# Fitting a nanobody to a DUF4258 domain protein

This site on a DUF4258 domain-containing protein from Mollicutes posed a problem of mixed chemistry. Hydrophobic side chains on a helix and neighbouring strands lay among lysines, asparagines and threonines, so a binder had to cover the greasy patches without stranding the polar groups.

Target sequence: MSYYYKPSMGYSVHALQRAKERLKLQDKQDWEVKEAIKNHIFNSTKTFKINGMLYLSASNTNIFFVINESSNTLVTVTLVSAEKQLRLMGGW

Starting nanobody: QLQLVESGGGLVQAGGSMRLSCAASGSTFLVYTGWHRQAPGKQRELVAAIVVSSARYDDSVKGRFTISRDNTKNTVYLQMNSLKVEDTAVYYCARALYRDSPLVYWGQGTQVTVSS

A model of the two together, with the target as the first chain:
């Protein structure tokens, strides 16, 4: 018996729509958008956590994936300014 | 203080399976995990890495090894199937805030020995 854990991230309809808008993938199928999201997450260079929400930059950009850790679900994709990133990480 | 707890190594026959675990203690937030291995006389090499649910694998282990994360336990696993003698090595977990972070935390290493 294999103790194989393969958690797959959930995607809300809203989050996929936001991903298409922010990443300019409106002409792509959902599976292509999900693959782009996974690649951007793996290449993320800016990460922080607030109230159970995990923020990861799309690669080295100011576009952030917001993931609910308890449900392993992408909630939204949003722009976070460099100033706001510092405030959120610093807990001002 | 962060501590990484690795477990699951040992002796297994070729063709067998083994699962390694890497658990981070406390409330430390480290989203990146990489599994590395070092065979005698060789350099340490990255075998698999994961950020959230996004995983990458060295070509030598694709289709045989699977890295996964248990979100509720802050634990990352490496499931190793169809093991070969060439997989014999000390396996280390490395954890960091993100890929390529200058600050990387290493486990103590666990021996995996695959006998023919």
């Amino acid at each position: 018996m294999s103790y194989y854990y393969k958690p797959s991230m959930g995607y809300s309809v809203h989050a996929l729509q936001r991903a298409k808008e922010r990443l300019k993938l409106q002409d792509k199928q959902d599976w292509e958008v999900k693959e782009a999201i996974k690649n951007h997450i793996f290449n993320s260079t800016k990460t922080f956590k607030i109230n159970g929400m995990l923020y990861l930059s799309a690669s080295n950009t100011n576009i952030f994936f917001v993931i609910n850790e308890s449900s392993n679900t992408l909630v939204t994709v949003t722009l976070v300014s460099a100033e706001k990133q510092l405030r959120l990480m610093g807990g001002w | 203080q962060l501590q990484l707890v690795e477990s699951g190594g040992g002796l297994v026959q070729a063709g067998g399976s083994m699962r390694l675990s890497c658990a981070a203690s406390g409330s430390t937030f480290l989203v990146y995990t990489g599994w590395h291995r070092q065979a005698p006389g060789k350099q340490r090499e990255l075998v698999a890495a994961i950020v959230v649910s996004s995983a990458r694998y060295d070509d030598s282990v694709k289709g045989r090894f699977t890295i996964s994360r248990d979100n509720t336990k802050n634990t990352v696993y490496l499931q190793m199937n169809s093991l070969k003698v060439e997989d014999t090595a000390v396996y280390y977990c490395a954890r960091a805030l993100y890929r390529d972070s200058p600050l990387v935390y290493w486990g103590q290493g666990t021996q995996v020995t695959v006998s023919s």

All structures and outcomes here came from a predictive model, and none was measured at the bench. Residues are numbered sequentially along each chain, without an antibody scheme.

At the start, the nanobody's CDR1 lay against the strand carrying target T47 to K49, CDR2 covered the helix at target I41 and F42, and CDR3 followed the loop between them. Each round changed the best design so far, called the parent.

## Round 1: D100S

D100, in CDR3, had no stable contact with the target. Replacing it with serine improved predicted binding, and the variant became the parent. The serine only grazed target T45, so the benefit probably came from removing a carboxylate near the interface.

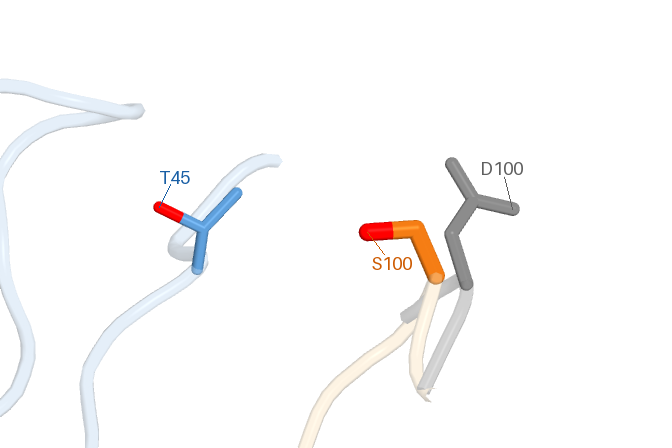
D100S beside target T45, with the old side chain in gray, the new one in orange and the target in blue. The close-ups each come from a single predicted structure, whose polar contacts are dashed; the discussion ignores those that don't recur across predictions.

## Round 2: Y98R

Arginine replaced Y98, a CDR3 residue resting against target T45. Predicted binding was reduced, and tyrosine stayed. The arginine kept that contact and hydrogen-bonded to the T45 backbone, while binder R99 gained a bond to the backbone of target F42. However, binder F29 lost target T47. A long, charged side chain here may have cost more than the new bonds repaid.

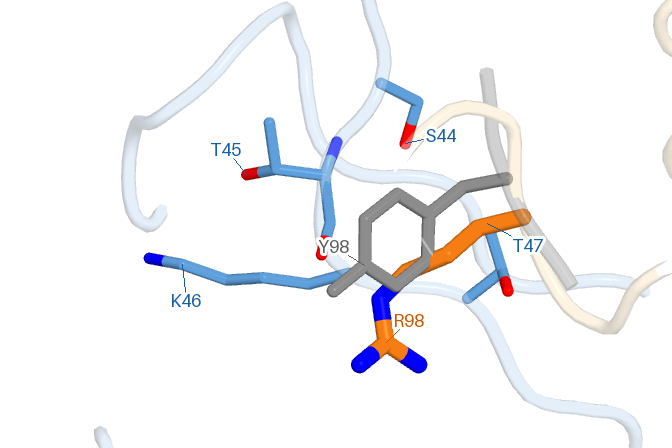
Y98R with target S44, T45, K46 and T47.

## Round 3: F29Y

This change added a hydroxyl to F29 of CDR1, whose ring lay across target T47, F48, K49 and L54. By the model, the variant was less likely to bind, and it was dropped. Tyrosine held only K49 and L54, and binder V52 lost target L56. The hydroxyl, which is costly to bury without a partner, probably displaced the ring.

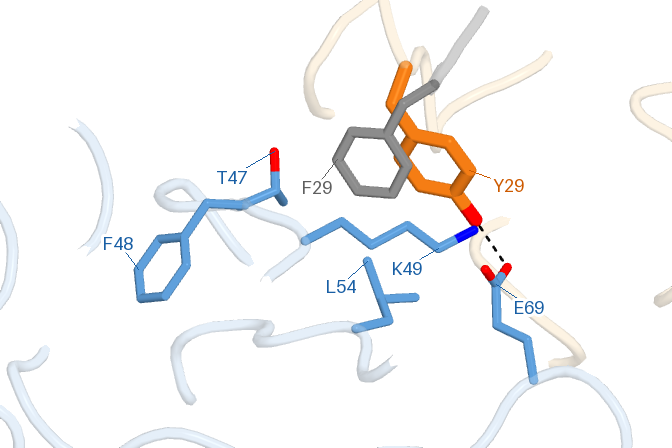
F29Y among target T47, F48, K49, L54 and E69.

## Round 4: S54F

In CDR2, S54 touched target K38 and hydrogen-bonded to its backbone. Phenylalanine left predicted binding unchanged, so serine remained. The ring reached target M9, K38, I41 and F42, but the hydrogen bond disappeared and binder V52 lost target I41. Gains and losses apparently cancelled.

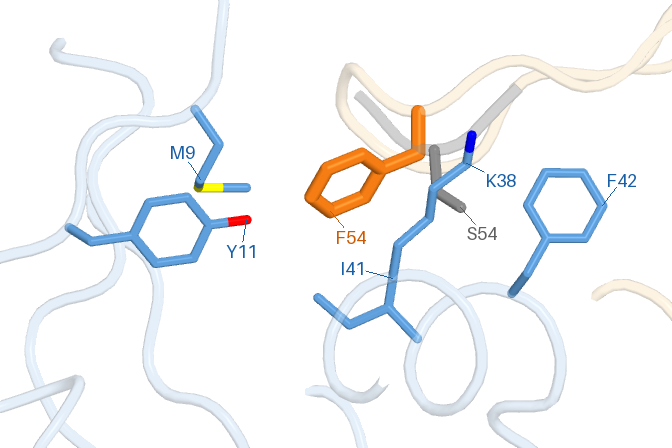
S54F with target M9, Y11, K38, I41 and F42.

## Round 5: Y98L

Binder Y98, still against target T45, was exchanged for leucine. The prediction hardly moved, and the parent stood. Leucine spread along target S44 to T47, but binder L97 traded its backbone hydrogen bond to T47 for simple contact, and binder V31 and V52 left target L56. The wider local coverage seemed to be offset elsewhere.

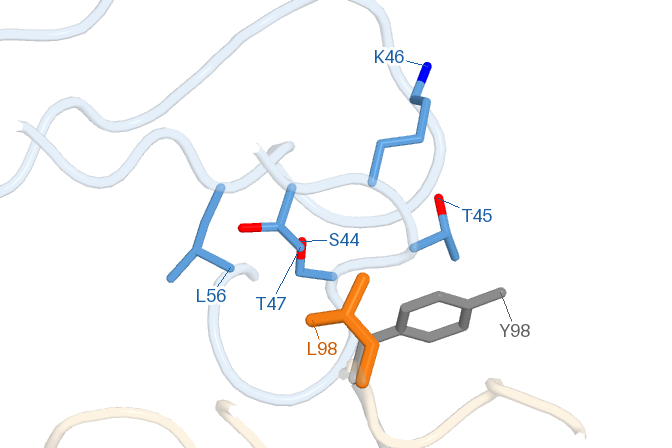
Y98L with target S44 to T47 and L56.

## Round 6: Y98T and V104R

Threonine replaced the same tyrosine beside target T45, and arginine replaced V104, a CDR3 residue with no lasting target contact. Together they improved predicted binding, and both were carried forward.

The threonine sat against target S44 and T45, while the arginine found no partner. The losses at target T47 and L56 matched those of round 5. A small polar residue may suit this polar loop, but neither change was tested alone, so the credit could not be assigned.

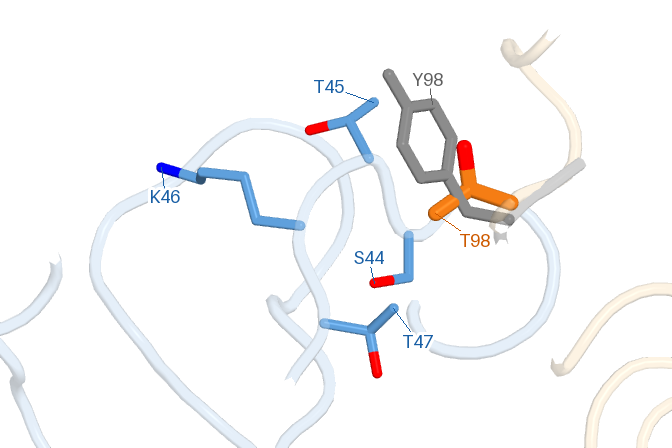
Y98T beside target S44, T45, K46 and T47.

## Round 7: S100R

Binder S100, in glancing contact with target T45, became arginine. Predicted binding was unchanged, and serine was retained. The arginine made no persistent contact, although binder N71 gained a hydrogen bond to the backbone of target E69. This tolerance fitted the idea that losing aspartate had mattered more than gaining serine.

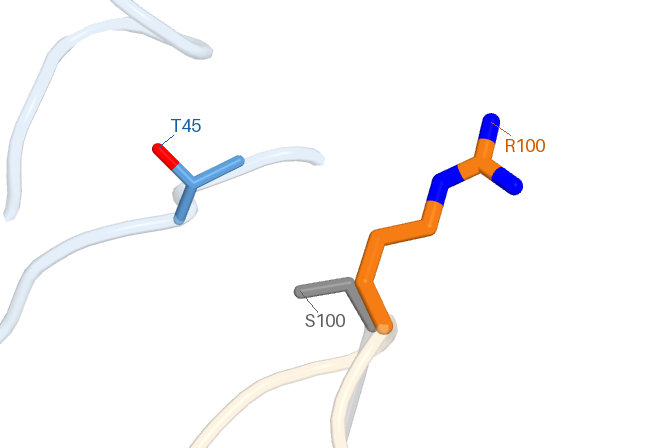
S100R near target T45.

## Round 8: F29G

Glycine removed the whole ring of binder F29 from target T47, F48, K49 and L54. The model found this variant about as likely to bind as the parent, which was kept. Glycine merely brushed T47, and binder V31 regained target L56. The contacts did not explain why so large a deletion cost so little. Evidently the site tolerated a gap better than a tyrosine.

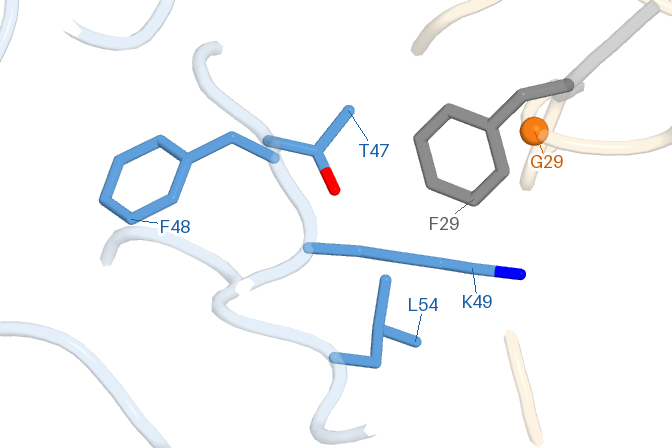
F29G with target T47, F48, K49 and L54.

## Round 9: S54I

Binder S54, then touching target K38 and F42 and bonded to the K38 backbone, was changed to isoleucine. Predicted binding improved, giving a new parent. Isoleucine gave up the hydrogen bond and settled against target K38, I41 and F42, while binder V52 lost I41.

Phenylalanine had reached those residues without benefit on an earlier parent, so hydrophobicity alone was an unlikely explanation. The compact, beta-branched shape probably fitted the helix surface better.

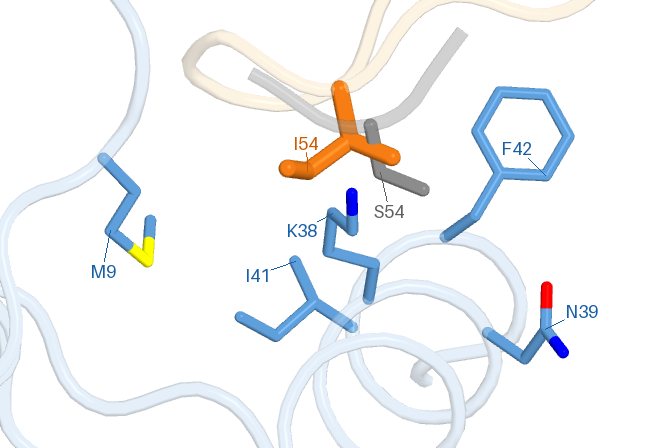
S54I with target M9, K38, N39, I41 and F42.

## Round 10: T28V and L30T

T28 and L30 flanked F29 in CDR1 without engaging the target. Changing them to valine and threonine made no appreciable difference to predicted binding, and neither was adopted. The new side chains also stayed clear of the target, which probably explained the indifference.

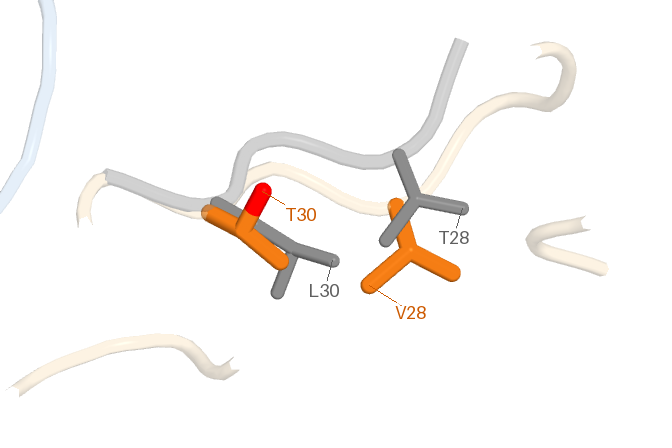
T28V and L30T, with no target residue near enough to draw.

## Round 11: R56L

Leucine replaced R56 of CDR2, which hydrogen-bonded to target N39 and leaned on F42. This reduced predicted binding, so arginine stayed. Leucine still touched F42 but could not bond to N39. Binder A49 also lost target F42, and binder I54 lost target I41. The arginine's polar link may have helped seat its neighbours on the helix.

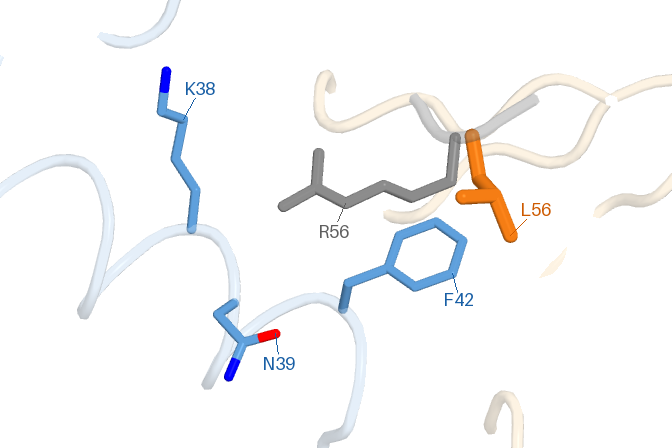
R56L with target K38, N39 and F42.

## Round 12: T98S

Binder T98, against target S44 and T45, was trimmed to serine. Predicted binding held level, and threonine remained. Serine touched only T45, but binder L97 recovered its backbone bond to target T47 in place of simple contact, and binder V31 regained target L56. The methyl group appeared dispensable.

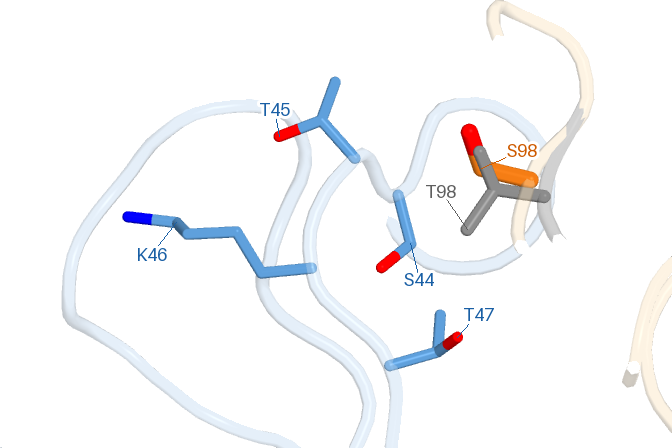
T98S beside target S44, T45, K46 and T47.

## Round 13: F29L and I54F

Leucine replaced binder F29 over target T47, F48, K49 and L54, while phenylalanine replaced binder I54 over target K38, I41 and F42. The pair made binding less likely by the model and was discarded.

Leucine preserved the old ring's partners, whereas the new phenylalanine gained target M9 and lost F42. Since phenylalanine had earlier only matched serine there, binder position 54 was the likelier cause, though this round could not separate the changes.

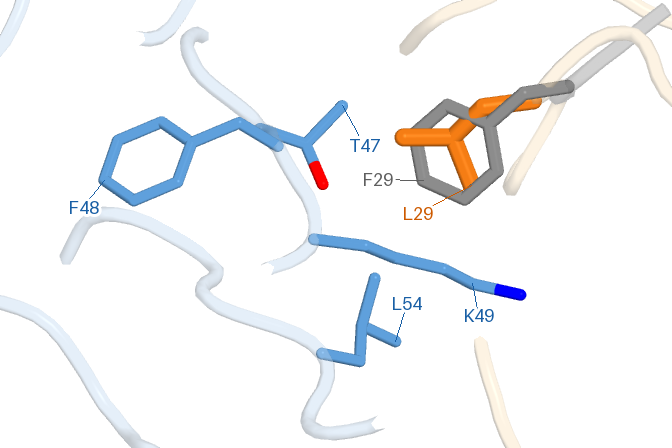
F29L with target T47, F48, K49 and L54.

## Round 14: L97N

L97 of CDR3, lying against target T47, became asparagine. With predicted binding unchanged, the parent was kept. The new residue hydrogen-bonded to T47 through its backbone, and binder V31 and R99 gained packing against target L56 and N43, respectively. Either way of meeting T47 seemed adequate.

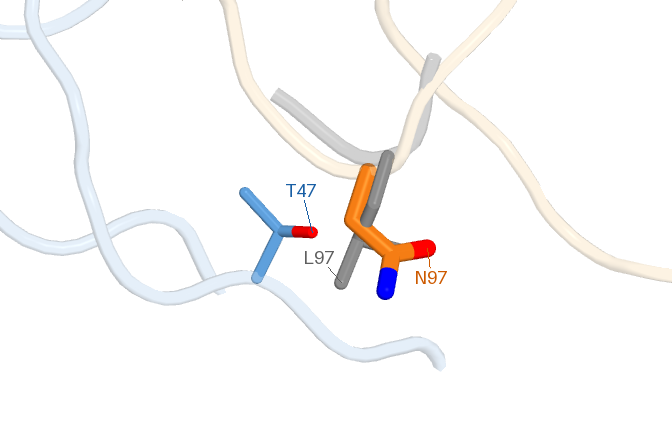
L97N beside target T47.

## Round 15: R99V

In CDR3, R99 touched target F42 and hydrogen-bonded to N43. A valine there left the design about as likely to bind in the model, and it was not taken up. Valine contacted both residues without the hydrogen bond, suggesting that covering this end of the helix was enough.

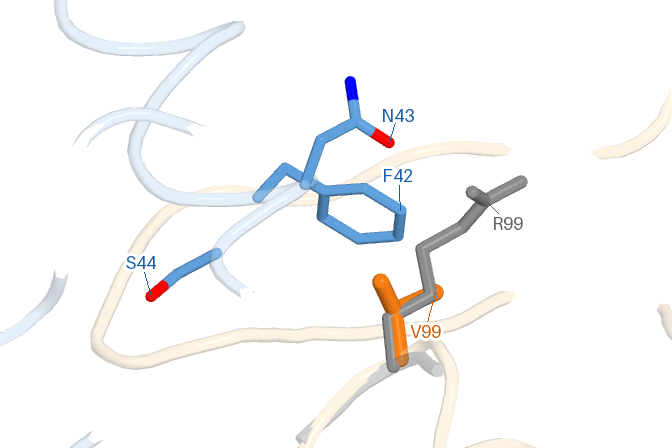
R99V with target F42, N43 and S44.

## Round 16: S100G

Glycine replaced binder S100, which by then skimmed target S44 and T45. There was no real shift in predicted binding, and serine stayed. Those faint contacts vanished, so they had probably contributed little.

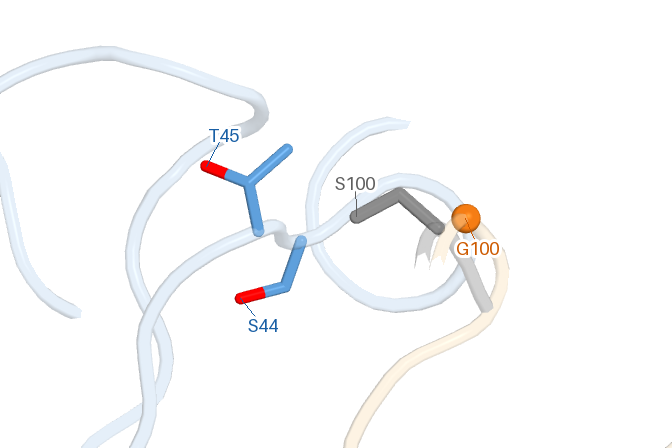
S100G near target S44 and T45.

## Round 17: I54L and S100T

Binder I54, on target K38, I41 and F42, became leucine, and binder S100, at the fringe of target S44 and T45, became threonine. Predicted binding fell, and neither change was kept.

The leucine exchanged target F42 for M9, while the threonine just reached T45. Given the tolerance of position 100 for arginine and glycine, the altered branching at binder position 54 was the more plausible cause, although it was not isolated.

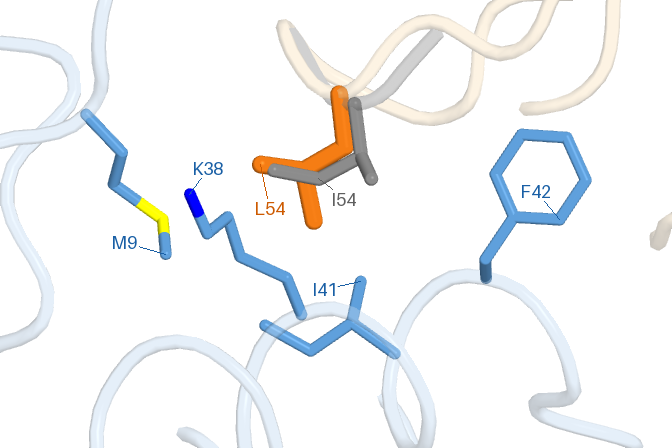
I54L with target M9, K38, I41 and F42.

## Round 18: Y32F and T98R

Phenylalanine replaced Y32 of CDR1, which had no regular target contact, and arginine replaced binder T98 beside target S44 and T45. The model rated the variant less likely to bind, so the parent stood.

The phenylalanine stayed off the target. The arginine lost S44 and bonded to the T45 backbone, and binder L97 and R99 gained hydrogen bonds too. The resemblance to round 2 suggested that arginine was again responsible, though Y32F could not be excluded.

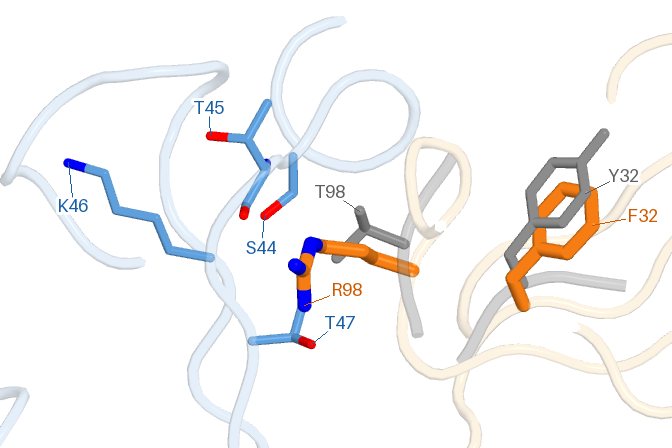
T98R and Y32F with target S44, T45, K46 and T47.

## The design with S54I, Y98T, D100S and V104R

The best design was the parent from round 9, whose predicted binding was greatly improved over the start and whose interface was modelled with confidence.

Final sequence: QLQLVESGGGLVQAGGSMRLSCAASGSTFLVYTGWHRQAPGKQRELVAAIVVSIARYDDSVKGRFTISRDNTKNTVYLQMNSLKVEDTAVYYCARALTRSSPLRYWGQGTQVTVSS

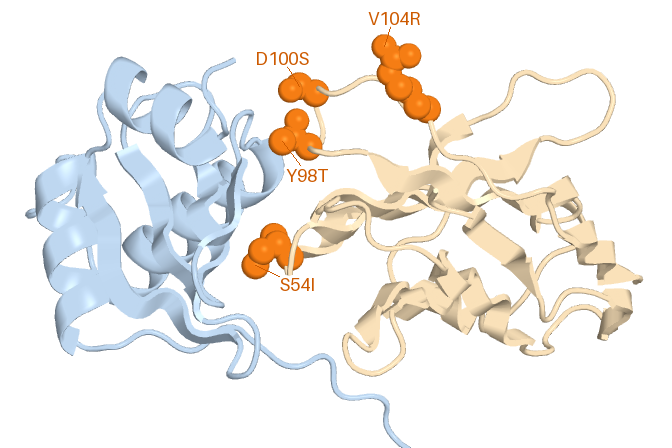
The final complex, with the target in pale blue, the binder in pale orange and the side chains that differ from the start as orange spheres.

## What this target wants from a binder

The predictions favored a close fit of CDR2 to the target helix, with binder A49, V51, I54 and R56 gathered around target F42. Binder position 54 did best with beta-branched isoleucine, and variants replacing it with leucine or phenylalanine fared worse, each alongside another change. At binder position 56, arginine, which both covered F42 and bonded to target N39, was preferred to leucine.

In CDR3, the favored designs had a small polar residue at 98, tested only together with R104, and no aspartate at 100. Binder positions 97 and 99 accepted either packing or hydrogen bonding. In CDR1, F29 covered the target strands broadly, yet glycine did about as well.

The predictions argued against tyrosine at binder position 29 and arginine at 98, even though that arginine brought extra hydrogen bonds.